The starting design was a 72-residue minibinder that lay with two of its helices against an SDR family oxidoreductase from Pseudomonadota.

Target sequence: MATMSYRFTPPQAPAVDARARIAVFGAAGATGQHAVRHALAAGHRVSAFLADPTHLPLSHEGLRLVHADPLVPQSLQGVLEGHDAVLCLVGHKPETLQQPDAAASRQPPLAALATRHLVAAMSEAGVDRMVLLGAAGVGNSVVAGPLGLGRWLQRLMPEVMADKERQEALVRGSSLRWTVLRPARFSHAPAGGPLHVGENLRWGWRGISREDVAALMVRLIDDTSAIGKVLTVA

Starting design: DDLDLDIDLEDDADFIIMVIFSMGLKEAARDPDIRRLVRDRYREYRSRGRRVSDAELRDIFRSVLAAIEKAR

Modelled complex:
């Protein structure tokens, strides 16, 4: 069976007065904070879902902080009504892997469980658009990395990688209009460089900034060609 | 930046350094003290006369990550 290739089209100017209400989960994390800022800059209203609102020190007239924990499904009851899309950056994402205190503490990898609750809450609210931040080295990307890196990620962090695999599988198996975005290795390189996006993109040692990944997630909300796609960005 | 590591990928200690680099810990992956720590821990396990297990490799990796955090 031939594999359909996704080709990233540079964003065109958005429709005048187009405005959506975007729910962001994982908003306190490094990538999530960029996603909130970029969604607000694009003119969207943003609900940032946080267990502790002090972890997002940002004020904006289009920003609402919502106290909810997707590990507690009751906290999600009713909170997604009126939203147009969800950006999901929950769990042991690449930023978490780069926080050695998480490695030292052996924090349990519960991204799949949180995502199961989130998908259910979306269905109940009639919200069907999700863009999920995945991980390089998960699924068929395990062999696409340089020098067997994907296999080594699996060997060294098997619980985290398994959790990310389950998270992706939950979203891909849902009835949502989903997109999964797998970032290549994060770096501290400045944002604004060229992006390479593809379904079977080989990912290399070239890093990508968290800001560029977040900006892409926001742009993908309205990209109907990305629905049902697992994309790698590098 | 393209990977420019002076690594000979002959043993599993070198692959641990590769993973550290891939996580965005570029300075740590090039730090001679971090590299020595990985190799010393690997040699310690290796000296037991058998192949280093995946569990032992994870132990090295986690202890090195803890050392990286402590040095920050």
């Amino acid at each position: 069976m031939a594999t359909m290739s996704y080709r990233f089209t540079p964003p065109q100017a958005p429709a005048v007065d187009a405005r959506a209400r975007i729910a962001v989960f994982g908003a306190a994390g490094a990538t999530g904070q960029h996603a909130v800022r970029h969604a607000l800059a694009a003119g969207h209203r943003v609900s940032a879902f946080l267990a502790d609102p002090t972890h997002l020190p940002l004020s904006h007239e289009g920003l609402r902080l919502v106290h909810a924990d997707p590990l507690v499904p009751q906290s999600l009851q009713g909170v997604l009504e009126g939203h147009d899309a969800v950006l999901c950056l929950v769990g042991h994402k690449p930023e978490t892997l780069q926080q050695p205190d998480a490695a030292a503490s052996r924090q349990p990898p519960l991204a799949a469980l949180a995502t199961r609750h989130l998908v259910a809450a979306m269905s109940e609210a009639g919200v069907d658009r999700m863009v999920l931040l995945g991980a390089a080295g998960v699924g068929n990307s395990v062999v696409a990395g340089p020098l067997g890196l994907g296999r080594w990620l699996q060997r060294l962090m098997p619980e985290v990688m398994a959790d990310k695999e389950r998270q992706e599988a939950l979203v891909r198996g849902s009835s949502l209009r989903w997109t999964v975005l797998r970032p290549a290795r994060f770096s501290h390189a400045p944002a604004g460089g060229p992006l390479h996006v593809g379904e079977n993109l080989r990912w290399g040692w070239r890093g990508i900034s968290r800001e560029d990944v977040a900006a892409l997630m926001v742009r993908l909300i309205d990209d109907t060609s990305a629905i049902g796609k697992v994309l790698t960005v590098a | 930046d393209d990977l420019d590591l002076d690594i000979d990928l002959e043993d599993d200690a070198d692959f641990i350094i590769m993973v550290i680099f891939s996580m965005g810990l570029k300075e740590a992956a090039r730090d001679p003290d971090i590299r020595r720590l990985v190799r010393d821990r690997y040699r310690e396990y290796r000296s037991r006369g058998r192949r280093v297990s995946d569990a032992e490799l994870r132990d090295i990796f986690r202890s090195v990550l803890a050392a990286i955090e402590k040095a920050r």

All structures and effects on binding described here were computed rather than measured, and may be mistaken.

The binder's helix 1 rested on a hydrophobic patch formed by the target's Leu147, Leu149, Trp152, Leu156 and Trp205, with binder Met18 and Val19 in the middle. Alongside it, helix 4 set Phe61 against target Leu156 and Met157, while its Asp54 and Arg62 formed salt bridges with target Arg155 and Glu159, respectively. In the binder's N-terminal loop, Leu3 leaned on target Trp205.

The first design, M18W/G24N/F61V, underperformed the start in silico. Binder Met18 had nestled among target Leu147, Leu149, Trp152 and Trp205, Gly24 had grazed target Phe186 and His188, and Phe61 had covered target Leu156 and Met157. The variant could not be placed reliably. Tryptophan may have crowded its site while valine left a gap, but the changes could not be judged separately.

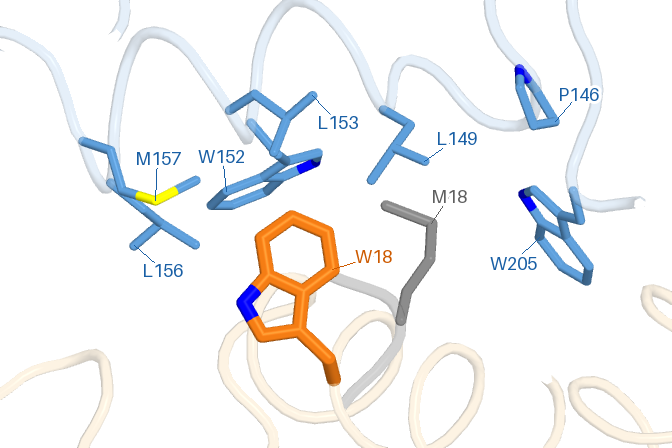
M18W is shown with the old side chain in gray, the new one in orange and target residues, including Leu149, Trp152 and Trp205, in blue. Here and below, any dashes link polar atoms that lie close in one sampled model; some don't hold up in repeat predictions, and the text doesn't count them.

With M18S/F61V, the binder was less likely to bind than the start, by the model. No dependable pose emerged here either. Both changes shortened side chains that had covered the target's leucine-rich patch, so lost hydrophobic contact was a reasonable explanation. Because F61V was shared with the previous design, neither result isolated position 18.

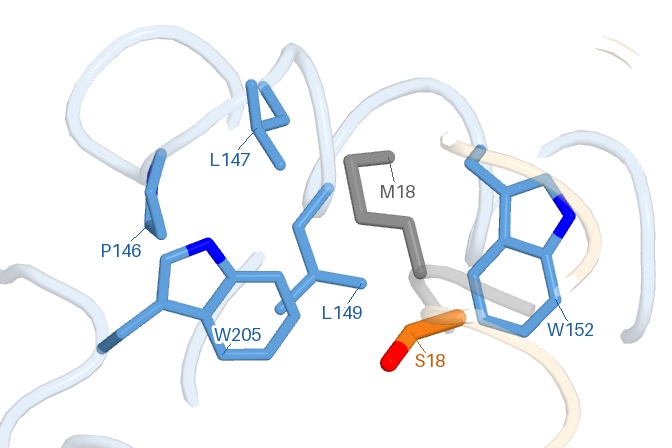
M18S is shown among target Leu147, Leu149, Trp152 and Trp205.

D12P left predicted binding about where it had started. Binder Asp12, early in helix 1, had rested against target Trp152, which the proline only brushed. Proline is often tolerated in the first turn of a helix, perhaps explaining the lack of a penalty. The change was not kept.

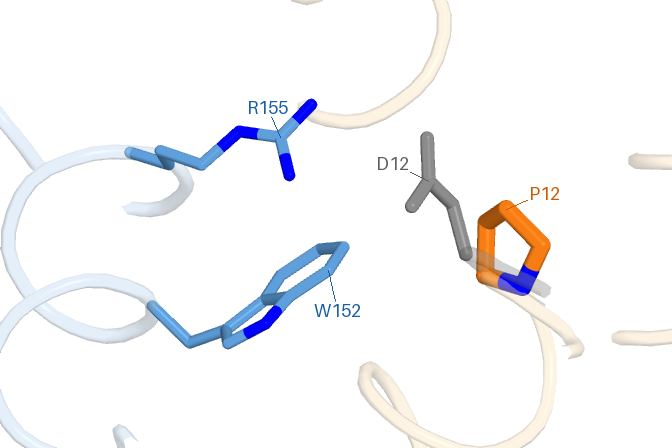
D12P appears beside target Trp152 and Arg155.

D12F/A66L was predicted to impair binding relative to the start. Binder Asp12 had touched target Trp152, whereas Ala66 in helix 4 had no consistent partner on the target. Both replacements added hydrophobic bulk, but the variant's position was too uncertain for contacts to explain the result.

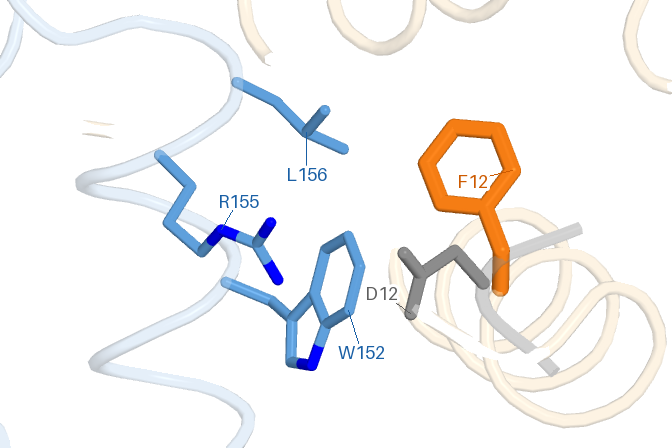
D12F is laid onto the earlier design's pose, near target Trp152, Arg155 and Leu156.

The pair D8E/D12P performed on a par with the start in silico. The binder's loop position 8 made no lasting contact as either aspartate or glutamate, and Pro12 lay against target Trp152 as Asp12 had. With so little altered at the interface, the starting design remained the best design so far.

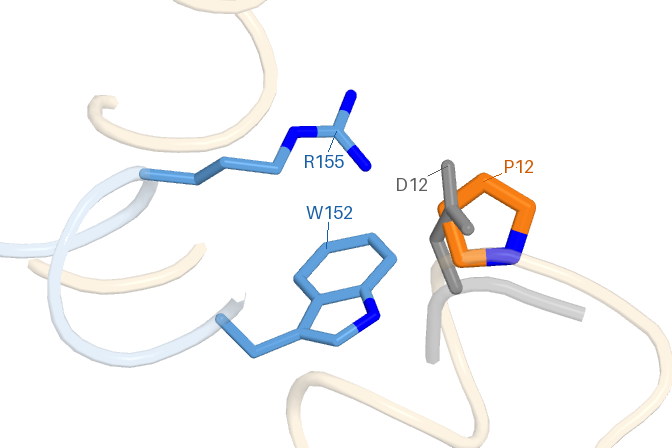
D12P is drawn with target Trp152 and Arg155.

By the model, V19T made the starting design less likely to bind. Binder Val19 had sat against target Trp152 and Leu156, and the threonine variant had no trustworthy pose. Threonine has nearly the shape of valine but replaces a methyl group with a hydroxyl, so the likely cost was burying a polar group on a nonpolar surface.

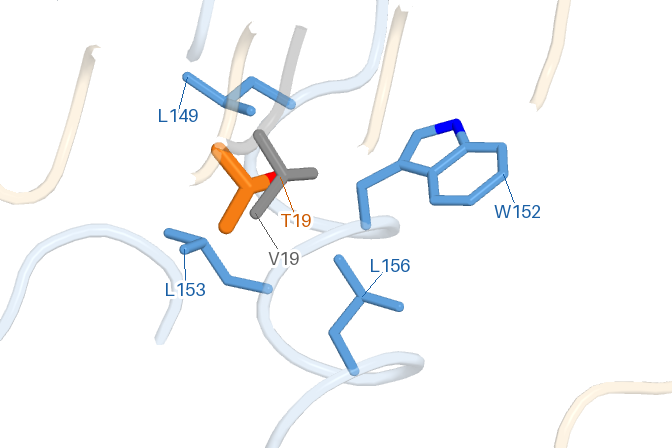
V19T is shown facing target Leu149, Trp152, Leu153 and Leu156.

F15H outperformed the start in silico by a wide margin. This helix 1 residue lay against target Trp152 both before and after the change. Histidine keeps a flat ring while being smaller and more polar, which might suit the rim of a hydrophobic patch, though the contacts did not explain so large a gain. This became the best design so far.

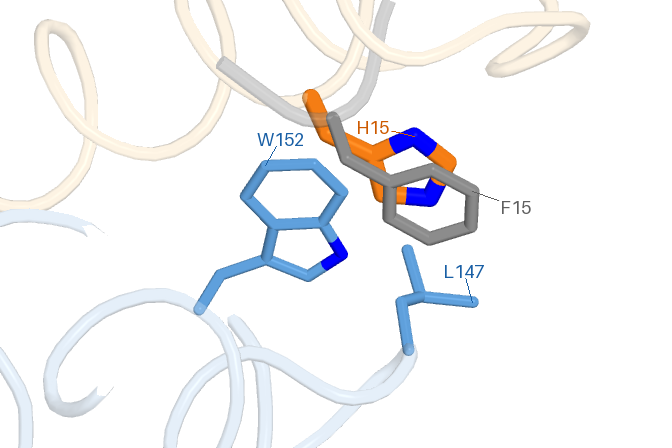
F15H appears next to target Leu147 and Trp152.

Adding M18R/L57V/R58Y to the His15 design was predicted to impair binding severely. Binder Met18 and Leu57 had both touched target Trp152, and Arg58 had hydrogen-bonded to the backbone of target Arg155 while lying along Leu156 and Pro158. No reliable arrangement was found for the variant. A charge in the hydrophobic patch, a shorter side chain at 57 and the removal of Arg58 could each have contributed, and all were discarded.

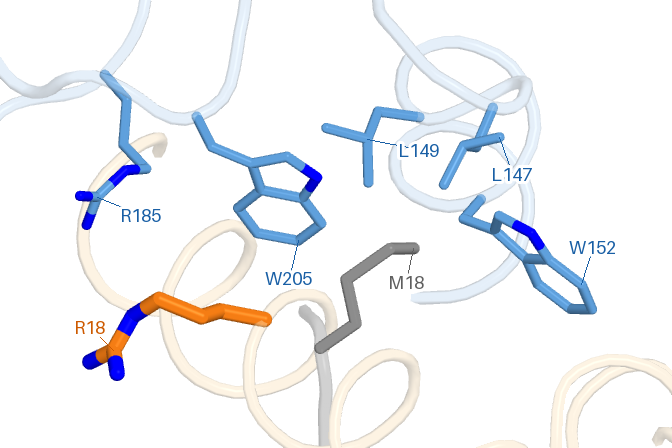
M18R is shown with target Leu147, Leu149, Trp152, Arg185 and Trp205.

With S22F, the model rated the binder more likely to bind than the best design so far. In helix 1, Ser22 had reached only target Leu149 and Arg185; phenylalanine kept these and added Leu153, Ala184, Trp203 and Trp205, apparently filling a largely nonpolar recess. The binder also shifted, bringing its Val19 to target Leu153 and its Arg58 against target Arg155. Binder Leu65 moved from target Gln98 to Pro100, and binder Glu69 also left Gln98. S22F was carried forward with F15H.

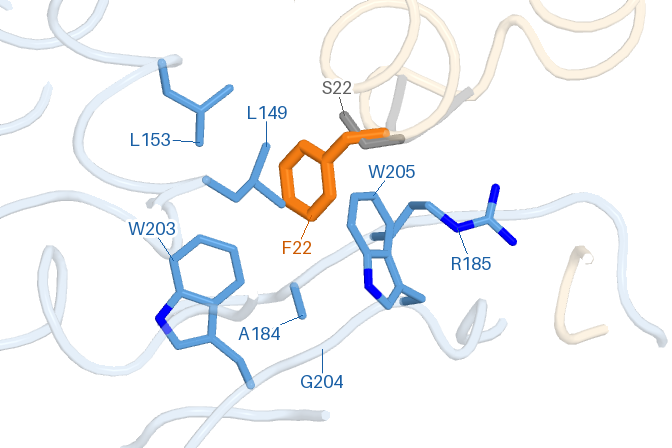
S22F is drawn amid target Leu149, Leu153, Ala184, Arg185, Trp203 and Trp205.

D2E/K26P/R72Q was predicted to improve binding further. The binder's new Glu2 only skimmed target Trp205, but neighboring Asp1 now rested on that residue and hydrogen-bonded to the backbone of target Trp205 and Arg206. Position 26 in helix 2 had no regular target contact before or after, and Gln72 gave up the contact Arg72 had made with target Gln99. A better-anchored N-terminus may have been responsible, although no single change could be credited. All three were kept.

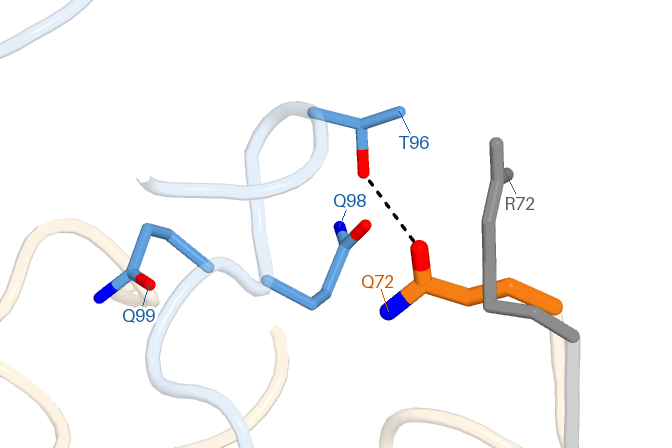
R72Q is shown near target Thr96, Gln98 and Gln99.

E2F underperformed that design in silico. The binder's Phe2 settled against target Leu147 and Trp205, a fuller contact than glutamate had made, but binder Asp1 lost its hold on target Trp205 and Arg206. The new hydrophobic contact seemingly did not repay the lost hydrogen bonds, and Glu2 stayed.

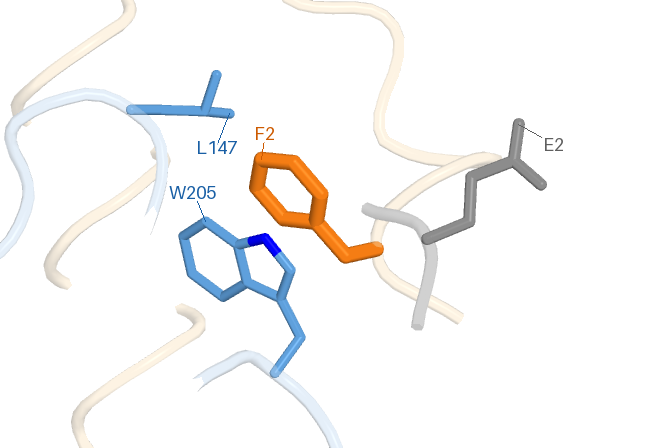
E2F is shown by target Leu147 and Trp205, with the old binder laid onto the new pose.

F22S/M23A was far less likely to bind than the best design so far, by the model. Back as serine, binder position 22 retained only target Leu149 and Arg185. Binder Met23 had lain against target Met157, whereas alanine made just glancing contact with Pro94, Leu97 and Met157. The pose moved, and binder Asp1 lost its hydrogen bonds. The result agreed with the earlier gain from Phe22, though M23A may have shared in the loss.

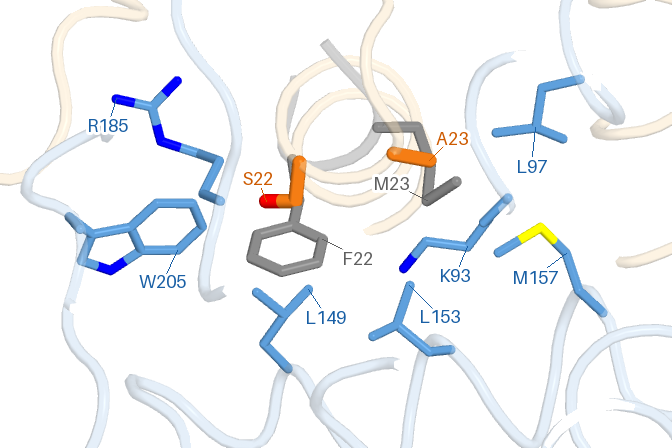
F22S/M23A is drawn with target residues including Leu97, Leu149, Leu153, Met157 and Arg185.

Next, L3D/D4E outperformed the best design so far in silico. Where binder Leu3 had leaned on target Trp205, Asp3 formed a salt bridge with target Arg185, touched Arg206 and hydrogen-bonded to the backbone of Gly207. Binder Asp1 let go of the target, but Glu2 gained a backbone hydrogen bond to target Arg185, contact with Ser187 and a hydrogen bond to the backbone of His188. Position 4 had no stable contact either way, making Asp3 the likelier, though unproven, cause: an acidic residue suits this arginine-bearing surface. Both changes were carried forward.

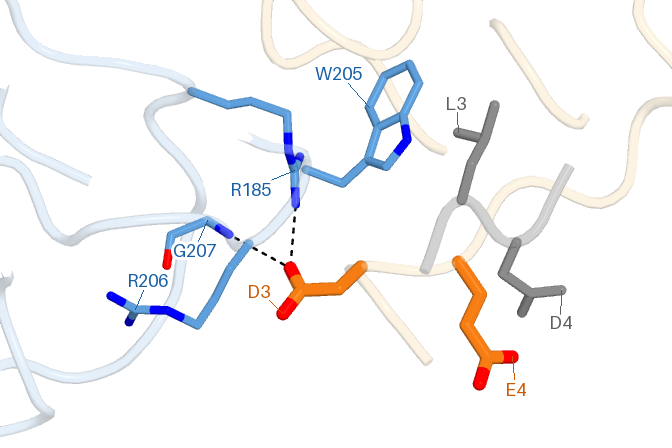
L3D/D4E is shown near target Arg185, Trp205, Arg206 and Gly207, with the old binder laid onto the new pose.

For E2D/M18D/R58L, the prediction was greatly impaired binding compared with that design. The variant had no credible pose, leaving only the former contacts as a guide. Aspartate put a charge where binder Met18 had met target Leu149, Trp152 and Trp205. Leucine could not reproduce the side-chain hydrogen bond from binder Arg58 to target Arg155, and the shorter Asp2 might not have reached target His188. Any of these could have mattered.

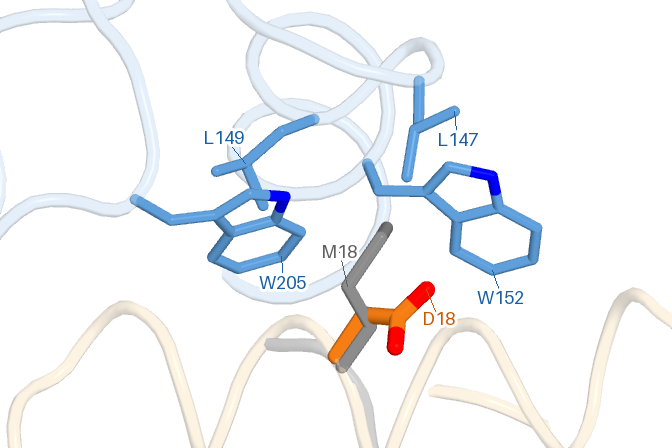
M18D is laid onto the earlier design's pose, among target Leu147, Leu149, Trp152 and Trp205.

In silico, M23Y/F61L/R62Y heavily underperformed the best design so far. Binder Tyr23 kept methionine's contacts with target Leu97 and Met157, but Leu61 held only target Leu156, losing Met157. Binder Tyr62 exchanged the salt bridge with target Glu159 for contact with Leu97, and binder Val19 picked up target Leu153. Thinner packing at 61 or poorly accommodated tyrosines were possible causes that this design could not separate.

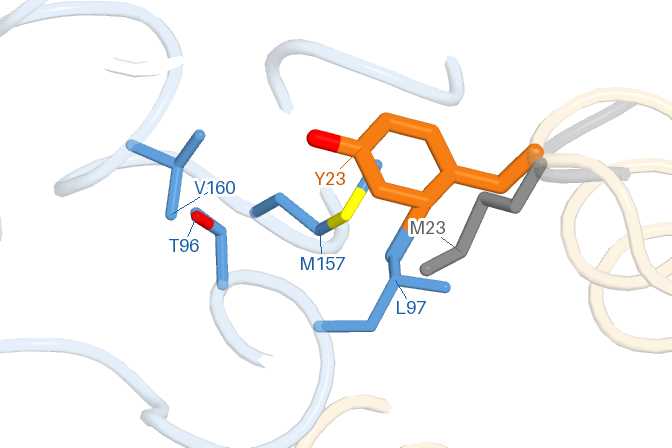
M23Y appears with target Thr96, Leu97, Met157 and Val160.

E69A made no appreciable difference to predicted binding. In helix 4, Glu69 had been close to the similarly charged target Asp101, while alanine lightly touched target Gln99. Any repulsion was probably weak, perhaps screened by water, and the change was not adopted.

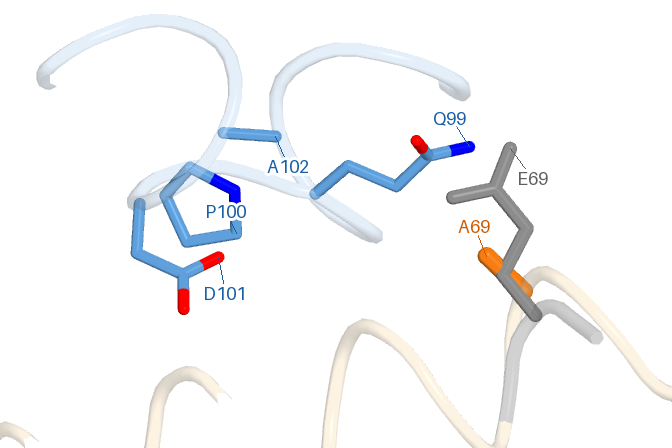
E69A is shown alongside target Gln99, Pro100, Asp101 and Ala102.

D12F on its own left the binder much less likely to bind than the best design so far, by the model. Phe12 met target Trp152 as aspartate had, but the binder changed position. Its His15 gained a hydrogen bond to target Trp152 and its Asp54 pressed against target Arg155, while its Glu2 lost target Arg185, Ser187 and His188. The bulky ring may have repositioned helix 1 at the expense of the N-terminal loop.

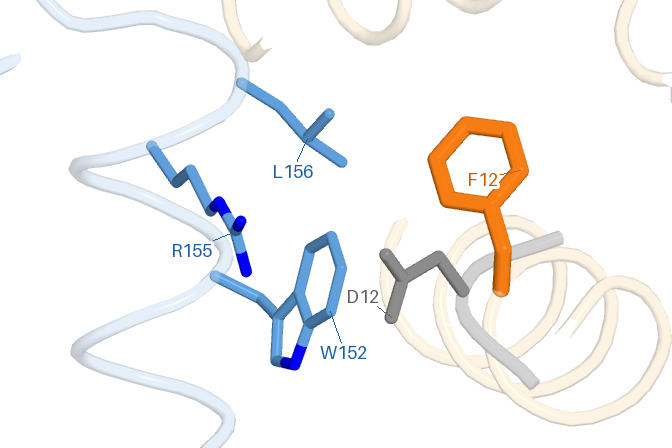
D12F is drawn beside target Trp152, Arg155 and Leu156.

R62N roughly matched the best design so far in silico. Binder Arg62's salt bridge with target Glu159 disappeared, and asparagine merely grazed target Arg106. That bridge therefore seemed dispensable, suggesting that its loss alone had not caused the large drop with M23Y/F61L/R62Y. Arg62 was retained.

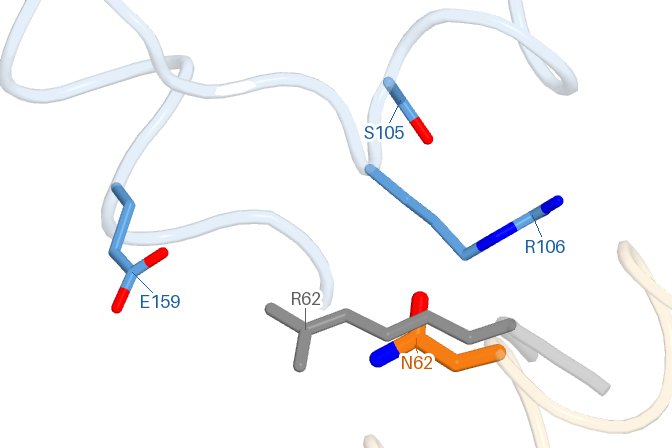
R62N is shown with target Ser105, Arg106 and Glu159.

The best design overall carried D2E/L3D/D4E/F15H/S22F/K26P/R72Q. It far outperformed the start in silico, and its interface was predicted with confidence.

Final design: DEDELDIDLEDDADHIIMVIFFMGLPEAARDPDIRRLVRDRYREYRSRGRRVSDAELRDIFRSVLAAIEKAQ

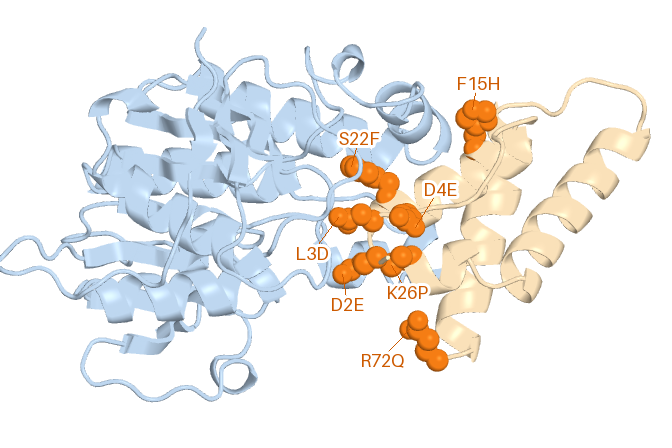
The whole final complex is shown with the target in pale blue, the binder in pale orange and the side chains that differ from the start as orange spheres.

Taken together, the predictions favored a binder with a nonpolar core facing the target's Leu149, Trp152, Leu153, Leu156, Met157 and Trp205. Single changes supported a large aromatic side chain at binder position 22, valine over threonine at 19, and histidine over phenylalanine at 15. Met18, Met23, Leu57 and Phe61 also appeared worth keeping, as did Arg58 with its hydrogen bond to the target backbone, but these were only changed in combination. Binder Phe21 lay against target Arg185 and Trp205 and was never varied. Beside the core, the predictions favored an acidic N-terminal loop, with binder Glu2 and Asp3 engaging target Arg185 and the backbone of His188 and Gly207.

The predictions argued against phenylalanine at binder positions 2 and 12, where it came with the loss of N-terminal hydrogen bonds, and against designs that shrank core side chains or made them polar or charged. They were largely indifferent to proline at 12, asparagine at 62 and alanine at 69, so the fit of the core and the anchoring of the loop seemed to matter more than the charges at those positions.